Antibody substitutions against the ribonuclease P protein component

The target is the ribonuclease P protein component from Treponemataceae.

Target sequence (residues written without a prefix): MERSCLPKEERLCGAARIRDMFKKGHRYSCDGAKLFVLPNKLPYNRFVCTFKRHYGSAVQRNKARRLSKEVYRQMKSQLAVGADILLLVFPGSDTFSIRARQLYCLFKKADMFSIQSQQYETQLSEKD

Starting antibody Fv (heavy chain H: and light chain L:, each numbered sequentially): VH: EVTLKESGPALVKPTQTLTLTCTFSGFSLDKDRRTMGWIRQPPGKALEWLANIDWNDGKAYNPSLKNRLTISKDTSKNQVVLTMTNMDPVDTATYYCARVSKSDPDVWGQGTMVTVSS VL: DIQMTQSPSSLSASVGDRVTITCLASEDVIAGLAWYQQKPGKAPKLLIYAASELFSGVPSRFSGSGSGTDYTLTISSLQPEDFATYYCQQDFRYPWTFGGGTKVEIK

Backbone model:
Amino acid sequence: MERSCLPKEERLCGAARIRDMFKKGHRYSCDGAKLFVLPNKLPYNRFVCTFKRHYGSAVQRNKARRLSKEVYRQMKSQLAVGADILLLVFPGSDTFSIRARQLYCLFKKADMFSIQSQQYETQLSEKD
Amino acid sequence: EVTLKESGPALVKPTQTLTLTCTFSGFSLDKDRRTMGWIRQPPGKALEWLANIDWNDGKAYNPSLKNRLTISKDTSKNQVVLTMTNMDPVDTATYYCARVSKSDPDVWGQGTMVTVSS
Amino acid sequence: DIQMTQSPSSLSASVGDRVTITCLASEDVIAGLAWYQQKPGKAPKLLIYAASELFSGVPSRFSGSGSGTDYTLTISSLQPEDFATYYCQQDFRYPWTFGGGTKVEIK
Repeated sequence: MERSCLPKEERLCGAARIRDMFKKGHRYSCDGAKLFVLPNKLPYNRFVCTFKRHYGSAVQRNKARRLSKEVYRQMKSQLAVGADILLLVFPGSDTFSIRARQLYCLFKKADMFSIQSQQYETQLSEKD
Repeated sequence: EVTLKESGPALVKPTQTLTLTCTFSGFSLDKDRRTMGWIRQPPGKALEWLANIDWNDGKAYNPSLKNRLTISKDTSKNQVVLTMTNMDPVDTATYYCARVSKSDPDVWGQGTMVTVSS
Repeated sequence: DIQMTQSPSSLSASVGDRVTITCLASEDVIAGLAWYQQKPGKAPKLLIYAASELFSGVPSRFSGSGSGTDYTLTISSLQPEDFATYYCQQDFRYPWTFGGGTKVEIK
């Protein structure tokens, strides 16, 4: 995934939209994190990571943000499109494997995985 | 209320092709963004997953069945169809269709018993 | 393919007993684990999804736990209607795979 940077348009931003995510978003929980999801009517998803109050220092938050973004980038091709996604992270262990488990569980609960997206990506890889 | 019902032949001869239809009601495959699947259970044995199809026409198959499976949907009829070629007596089982929610089969049909014998 | 190993294959218990069933995955399934109850002649019913989430309408005496490769279904106080075979299933990777089942018999 050498060129799987998160494009600018796939970054969820804007104070009003983020407030809508918390107020109107469908919410899902797992140990150490919550996910908020709203339809966006776009041909792609948008993602943002935010933190529970008292998560930690600015250095710790920046590390967790980078980790969460990286895990998301590796999963995004498996997701159905058309959703705004907010990940809320609680204080705790910040390893790639733990975040991957959290996001997998949350996307599963939200019914966001798509067979066609996974199958398409696999087929391209196998033919190459 | 969600209901699923499997239909198809109760008896199939070896080498023949089995076609099973799942007719469902109480939800929309497309609007509710659901996945439908097929699972079988030989008499007295464990469950075996066969295939899934989602609202976006994504398909996944059990690779152990060597490309014998084809799954399709007809959303206008609320149906999902499984075709399994080259049937053998070891394929004797109860065949279930199921709706998938939160990535797991949450509603199952009652199942249909298919016997493969001469 | 991810192999699912259930233990025990069968057990007998009395009404009111705490019953524990174990499911081992051949590799990490990241909480992608469900539990089903199946009574003779009937289709399976979903009890637990995502390793620990109780499915709607399932009695609270059922609970799921575990992570990684090791998962457990617990029935805190066995009832006469809990006589059944129980299956675990991983949905982390295709092909989806089921455990061999655990038959629970009421004494």

All structures and binding outcomes here come from computation, and none has been measured.

Problem: What does H:D104W + L:E53D do to the starting design?

Solution: The modelled interface deteriorates sharply. H:D104 and L:E53 originally form salt bridges with K108 and K109. Removing one acid and shortening the other may spoil this pairing, but the candidate has no reliable placement to confirm it. The start remains the working design.

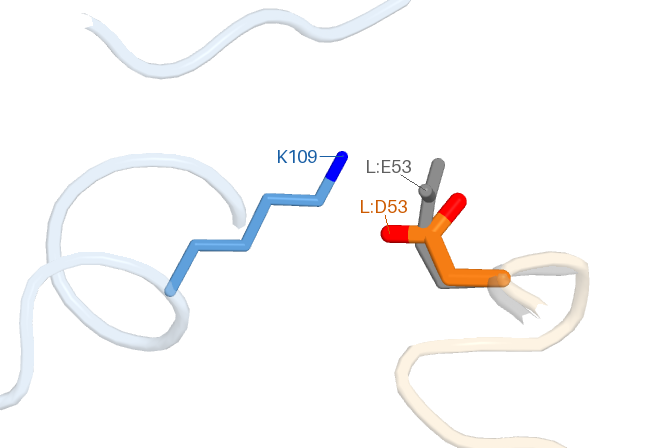
L:E53D near K109, overlaid on the earlier pose, with the old side chain gray, the new one orange and the target blue. Each close-up shows one of several predicted models, with close polar atoms joined by dashes; some don't hold up in repeat predictions, and the text doesn't count them.

Problem: How does H:D57E + L:Y94W compare?

Solution: Predicted binding is about unchanged, and the working design stays. Either acid at H:57 only grazes Q116. L:W94 extends the tyrosine's I115 contact to Q118 and Q119, while L:F92 loses its backbone hydrogen bond with Y104, so gain and loss may cancel.

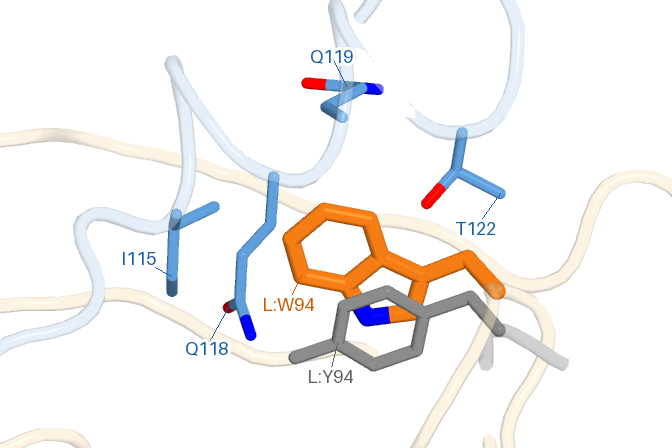
L:Y94W beside I115, Q118, Q119 and T122.

Problem: What follows from H:R33L + H:K102Y?

Solution: This is a far poorer predicted binder. Beforehand, H:R33 brushes A80 and V81, and H:K102 makes a backbone hydrogen bond with D111. Both substitutions remove positive charge, but with no dependable pose the cause stays open.

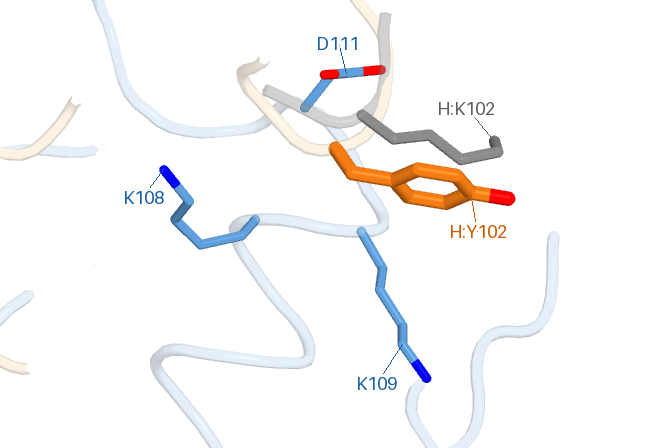
H:K102Y with K108, K109 and D111.

Problem: What is the effect of L:F92W alone?

Solution: The modelled interface improves, and this becomes the working design. The phenylalanine rests against Y104 and shares a backbone hydrogen bond with it. Tryptophan gives up that bond but covers both Y104 and M75, suggesting that its broader ring suits this hydrophobic patch.

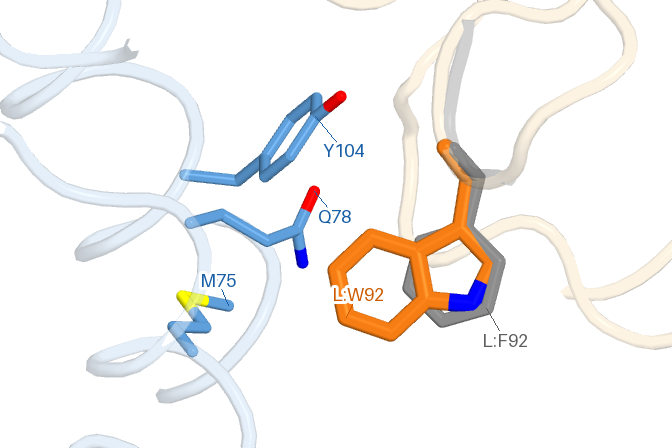
L:F92W near M75, Q78 and Y104, with the old binder overlaid on the new pose.

Problem: How does H:K102Y + L:A31S fare?

Solution: The candidate is a poorer predicted binder and is dropped. H:Y102 keeps the backbone bond with D111 but trades the lysine's packing and backbone bond at K108 for contact with K109. L:A50 also leaves K108, while L:S31 meets R101 as alanine does. The looser hold on K108 is a plausible cause.

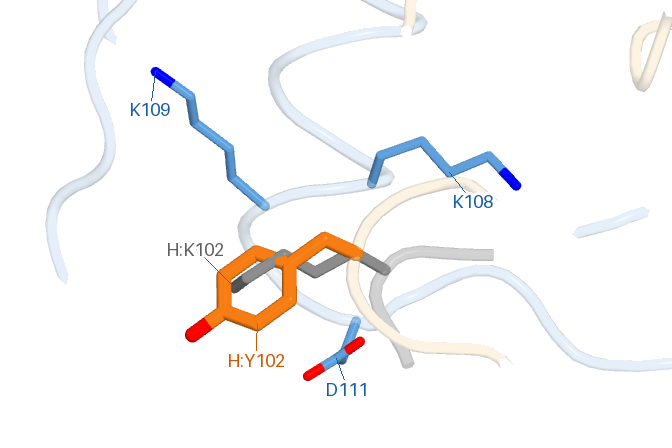
H:K102Y alongside K108, K109 and D111.

Problem: What happens with H:R34K + L:D91H?

Solution: The modelled interface deteriorates. The salt bridges from H:R34 to D111 and from L:D91 to K108 disappear, although the histidine still hydrogen-bonds to Y104. H:K102 loses its D111 bond, and H:S103 and L:A50 leave K108. New contacts from L:Y49 to K108 and L:W92 to Q78 apparently cannot compensate, but neither substitution can be blamed alone.

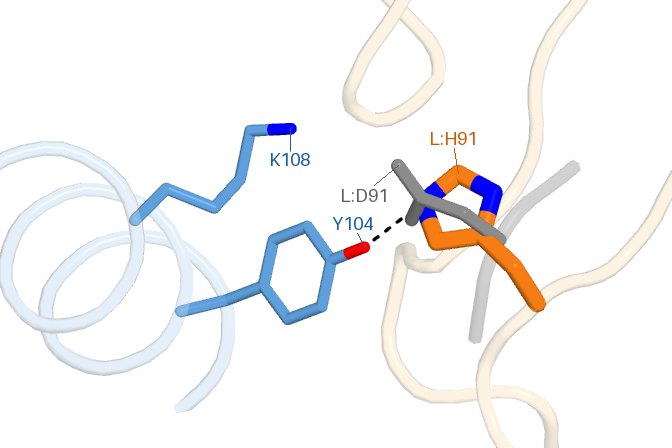
L:D91H next to Y104 and K108.

Problem: What does H:P105N + L:A50V bring?

Solution: It gives a better predicted binder, and both substitutions carry forward. L:A50 touches C105 and K108, and the larger valine also reaches R101 and Y104. Neither residue at H:105 contacts the target consistently. The pose shifts, losing the bond from H:K102 to D111 and the bridge from H:D104 to K108. Either added packing or a loop freed from proline's constraint could explain the gain.

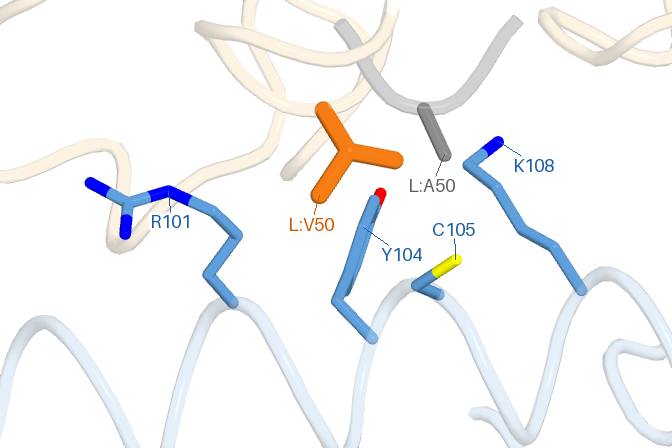
L:A50V among R101, Y104, C105 and K108.

Problem: How does the working design respond to H:R33K + L:G32L?

Solution: Its modelled interface deteriorates greatly. H:33 remains peripheral, skimming V81 instead of A80 and D111. Leucine presses on Y104, which L:G32 scarcely reaches, but the binder moves, and Y104 loses its packing with L:V50 and a hydrogen bond with L:D91. The added bulk probably crowds out these neighbours.

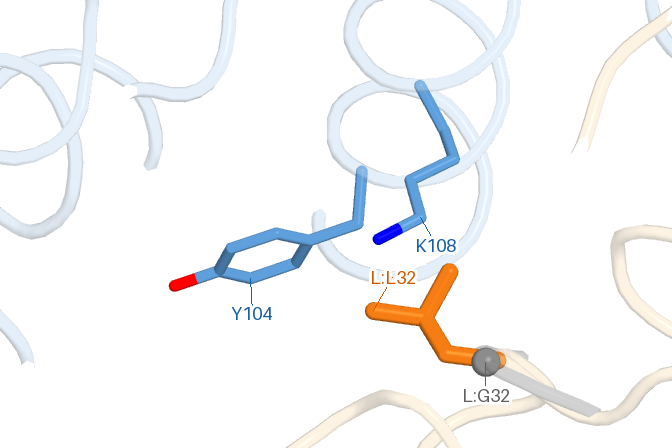
L:G32L near Y104 and K108, with the old binder overlaid on the new pose.

Problem: What results from H:R34K + H:T35I + L:V50A + L:S52A?

Solution: The modelled interface improves, making this the working design. In a shifted pose, H:K34 preserves the arginine's salt bridge with D111. H:I35 lightly touches F113 as well as I115, and L:A52, like the serine, only grazes R101. Restoring L:A50 keeps Y104 and C105 but gives up R101 and K108. These contacts do not clearly explain the gain.

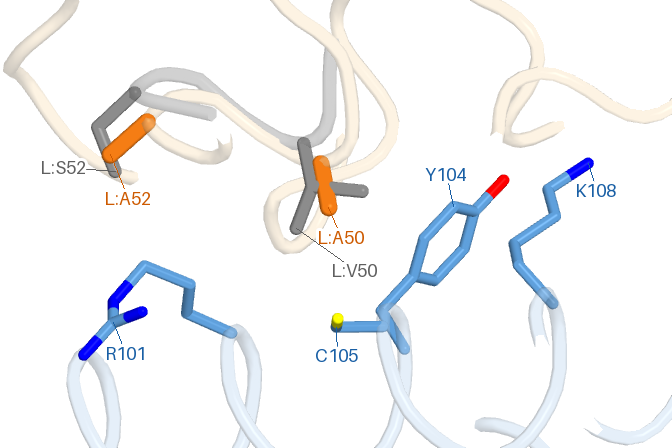
L:V50A + L:S52A with R101, Y104, C105 and K108.

Problem: Where does H:Y61S + L:E53L + L:W92Y + L:Y94D lead?

Solution: It yields a much poorer predicted binder, with no trustworthy pose. In the working design, L:E53 pairs with R101 and touches C105, L:W92 lies against Q74, M75 and Y104, and L:Y94 covers I115, while H:Y61 hardly meets Y120. Removing a charge pair and placing an acid beside hydrophobic I115 may both hurt.

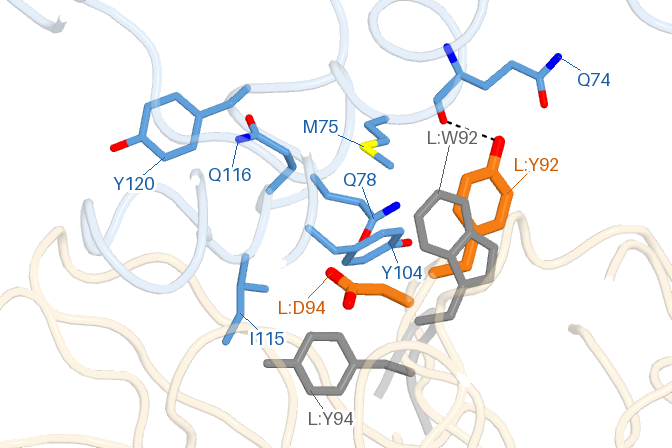
L:W92Y + L:Y94D amid Q74, M75, Q78, Y104 and I115.

Problem: What does L:W92H do by itself?

Solution: The modelled interface deteriorates. Histidine keeps the backbone bond with Q78 and adds another hydrogen bond there, but loses tryptophan's packing against Q74, M75 and Y104. Together with the phenylalanine comparison, this suggests that ring surface matters more here than extra polar bonding.

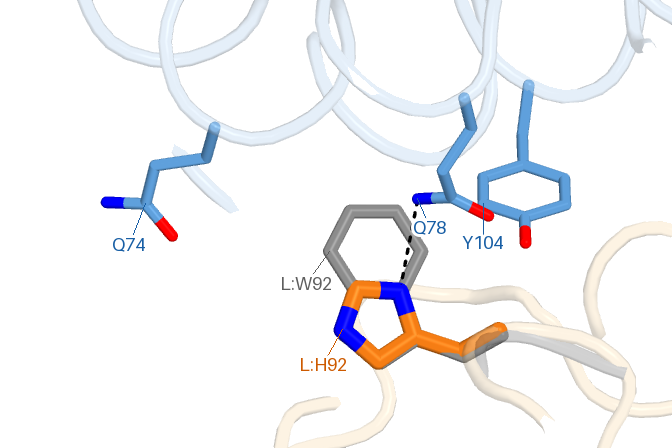
L:W92H near Q74, Q78 and Y104, with the old binder overlaid on the new pose.

Problem: And L:Y94K by itself?

Solution: The candidate is a far poorer predicted binder. Lysine still touches I115, but the pose changes: H:K102 moves from K108 to K109, and L:D91 stops packing against Y104, though H:D104 regains its K108 bridge. Since tryptophan appears tolerated, L:94 probably prefers an aromatic ring to a flexible, charged chain.

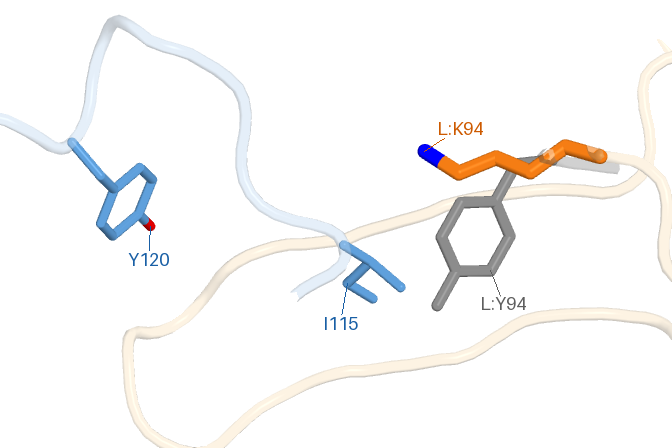
L:Y94K beside I115 and Y120.

Problem: How does H:K59R + L:P95V perform?

Solution: The modelled interface deteriorates severely. H:K59 only brushes I115 and Y120, whereas arginine makes a backbone hydrogen bond with Q119. L:W92 gains packing against Q78, but L:Y94 leaves I115 for T122. Neither residue at L:95 holds the target, so proline may matter by shaping the loop around L:Y94.

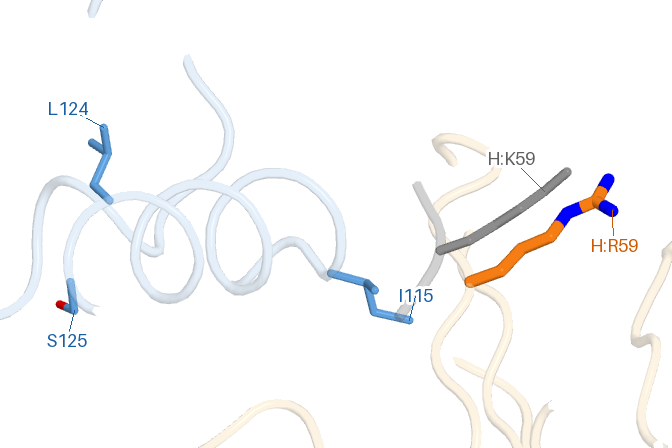
H:K59R with I115, L124 and S125.

Problem: What comes of H:N52I + H:D57Y + L:Y94G + L:P95S?

Solution: A poorer predicted binder results. Glycine removes the L:Y94 ring from I115, while H:I52 turns a glancing I115 contact into packing, perhaps partly compensating. H:57 and L:95 stay unengaged. H:S101 gains a backbone bond with K108, and L:W92 swaps its Q78 bond for packing, but L:I30 and L:D91 lose their packing against F96 and Y104 respectively.

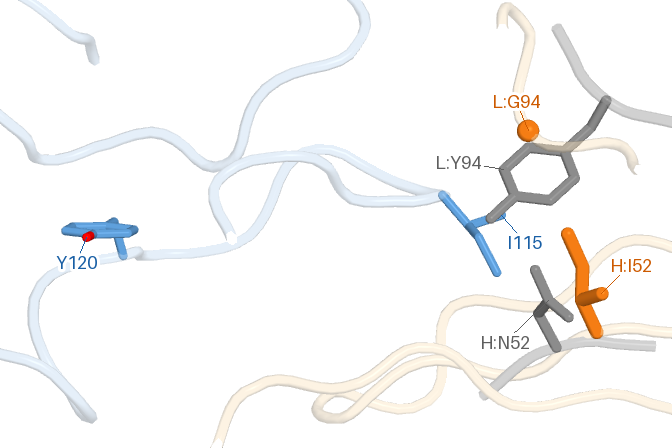
L:Y94G + H:N52I near I115 and Y120.

Problem: What is the outcome of H:K31A + H:G58N + L:I30L + L:F55Y?

Solution: The modelled interface deteriorates. H:N58 settles against I115 and Q116, where glycine only skims I115. L:L30 adds M75 to the existing F96 contact, L:W92 gains packing against Q78, and H:31 and L:55 still make no lasting contact. However, H:K102 stops packing against K108, as does L:D91 against Y104, and these losses may outweigh the additions.

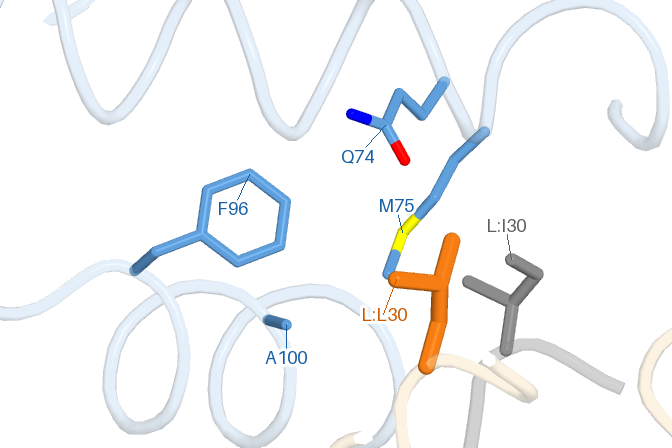
L:I30L among Q74, M75, F96 and A100.

The best design overall is the start with H:R34K + H:T35I + H:P105N + L:S52A + L:F92W. It is a far better predicted binder than the start, with a confidently modelled interface.

Final sequence: VH: EVTLKESGPALVKPTQTLTLTCTFSGFSLDKDRKIMGWIRQPPGKALEWLANIDWNDGKAYNPSLKNRLTISKDTSKNQVVLTMTNMDPVDTATYYCARVSKSDNDVWGQGTMVTVSS VL: DIQMTQSPSSLSASVGDRVTITCLASEDVIAGLAWYQQKPGKAPKLLIYAAAELFSGVPSRFSGSGSGTDYTLTISSLQPEDFATYYCQQDWRYPWTFGGGTKVEIK

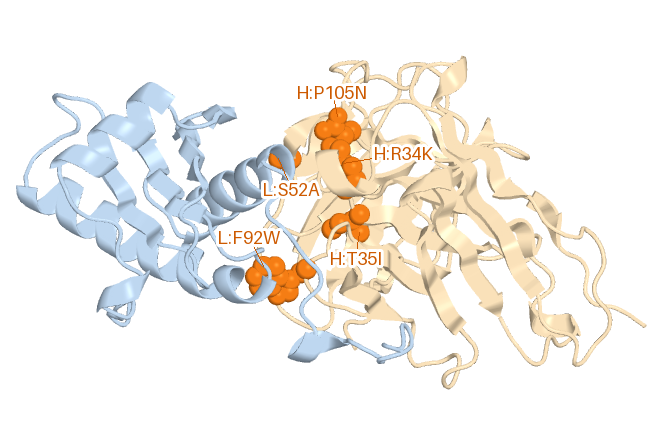
The final complex, with the target pale blue, the binder pale orange and side chains that differ from the start as orange spheres.

The predictions favor a broad aromatic at L:92, where tryptophan covers Q74, M75 and Y104, and an aromatic at L:94 against I115, which H:D54 also holds through packing and a hydrogen bond to its backbone. They favor complementary charges too: acids at L:91 and L:53 facing K108 and R101, and a base at H:34 facing D111. L:D91 also bonds to Y104 and rests against it. Supporting contacts run from L:I30 to F96, L:A31 to R101, L:A50 to Y104 and C105, H:W55 to A80, and H:K102 to K108.

The clearest substitutions to avoid in these models are histidine at L:92 and lysine at L:94. Evidence from combined substitutions also argues, less directly, against bulk at L:32, tyrosine at H:102 and replacing L:P95. An added contact is worth judging by what it displaces, especially around Y104 and I115.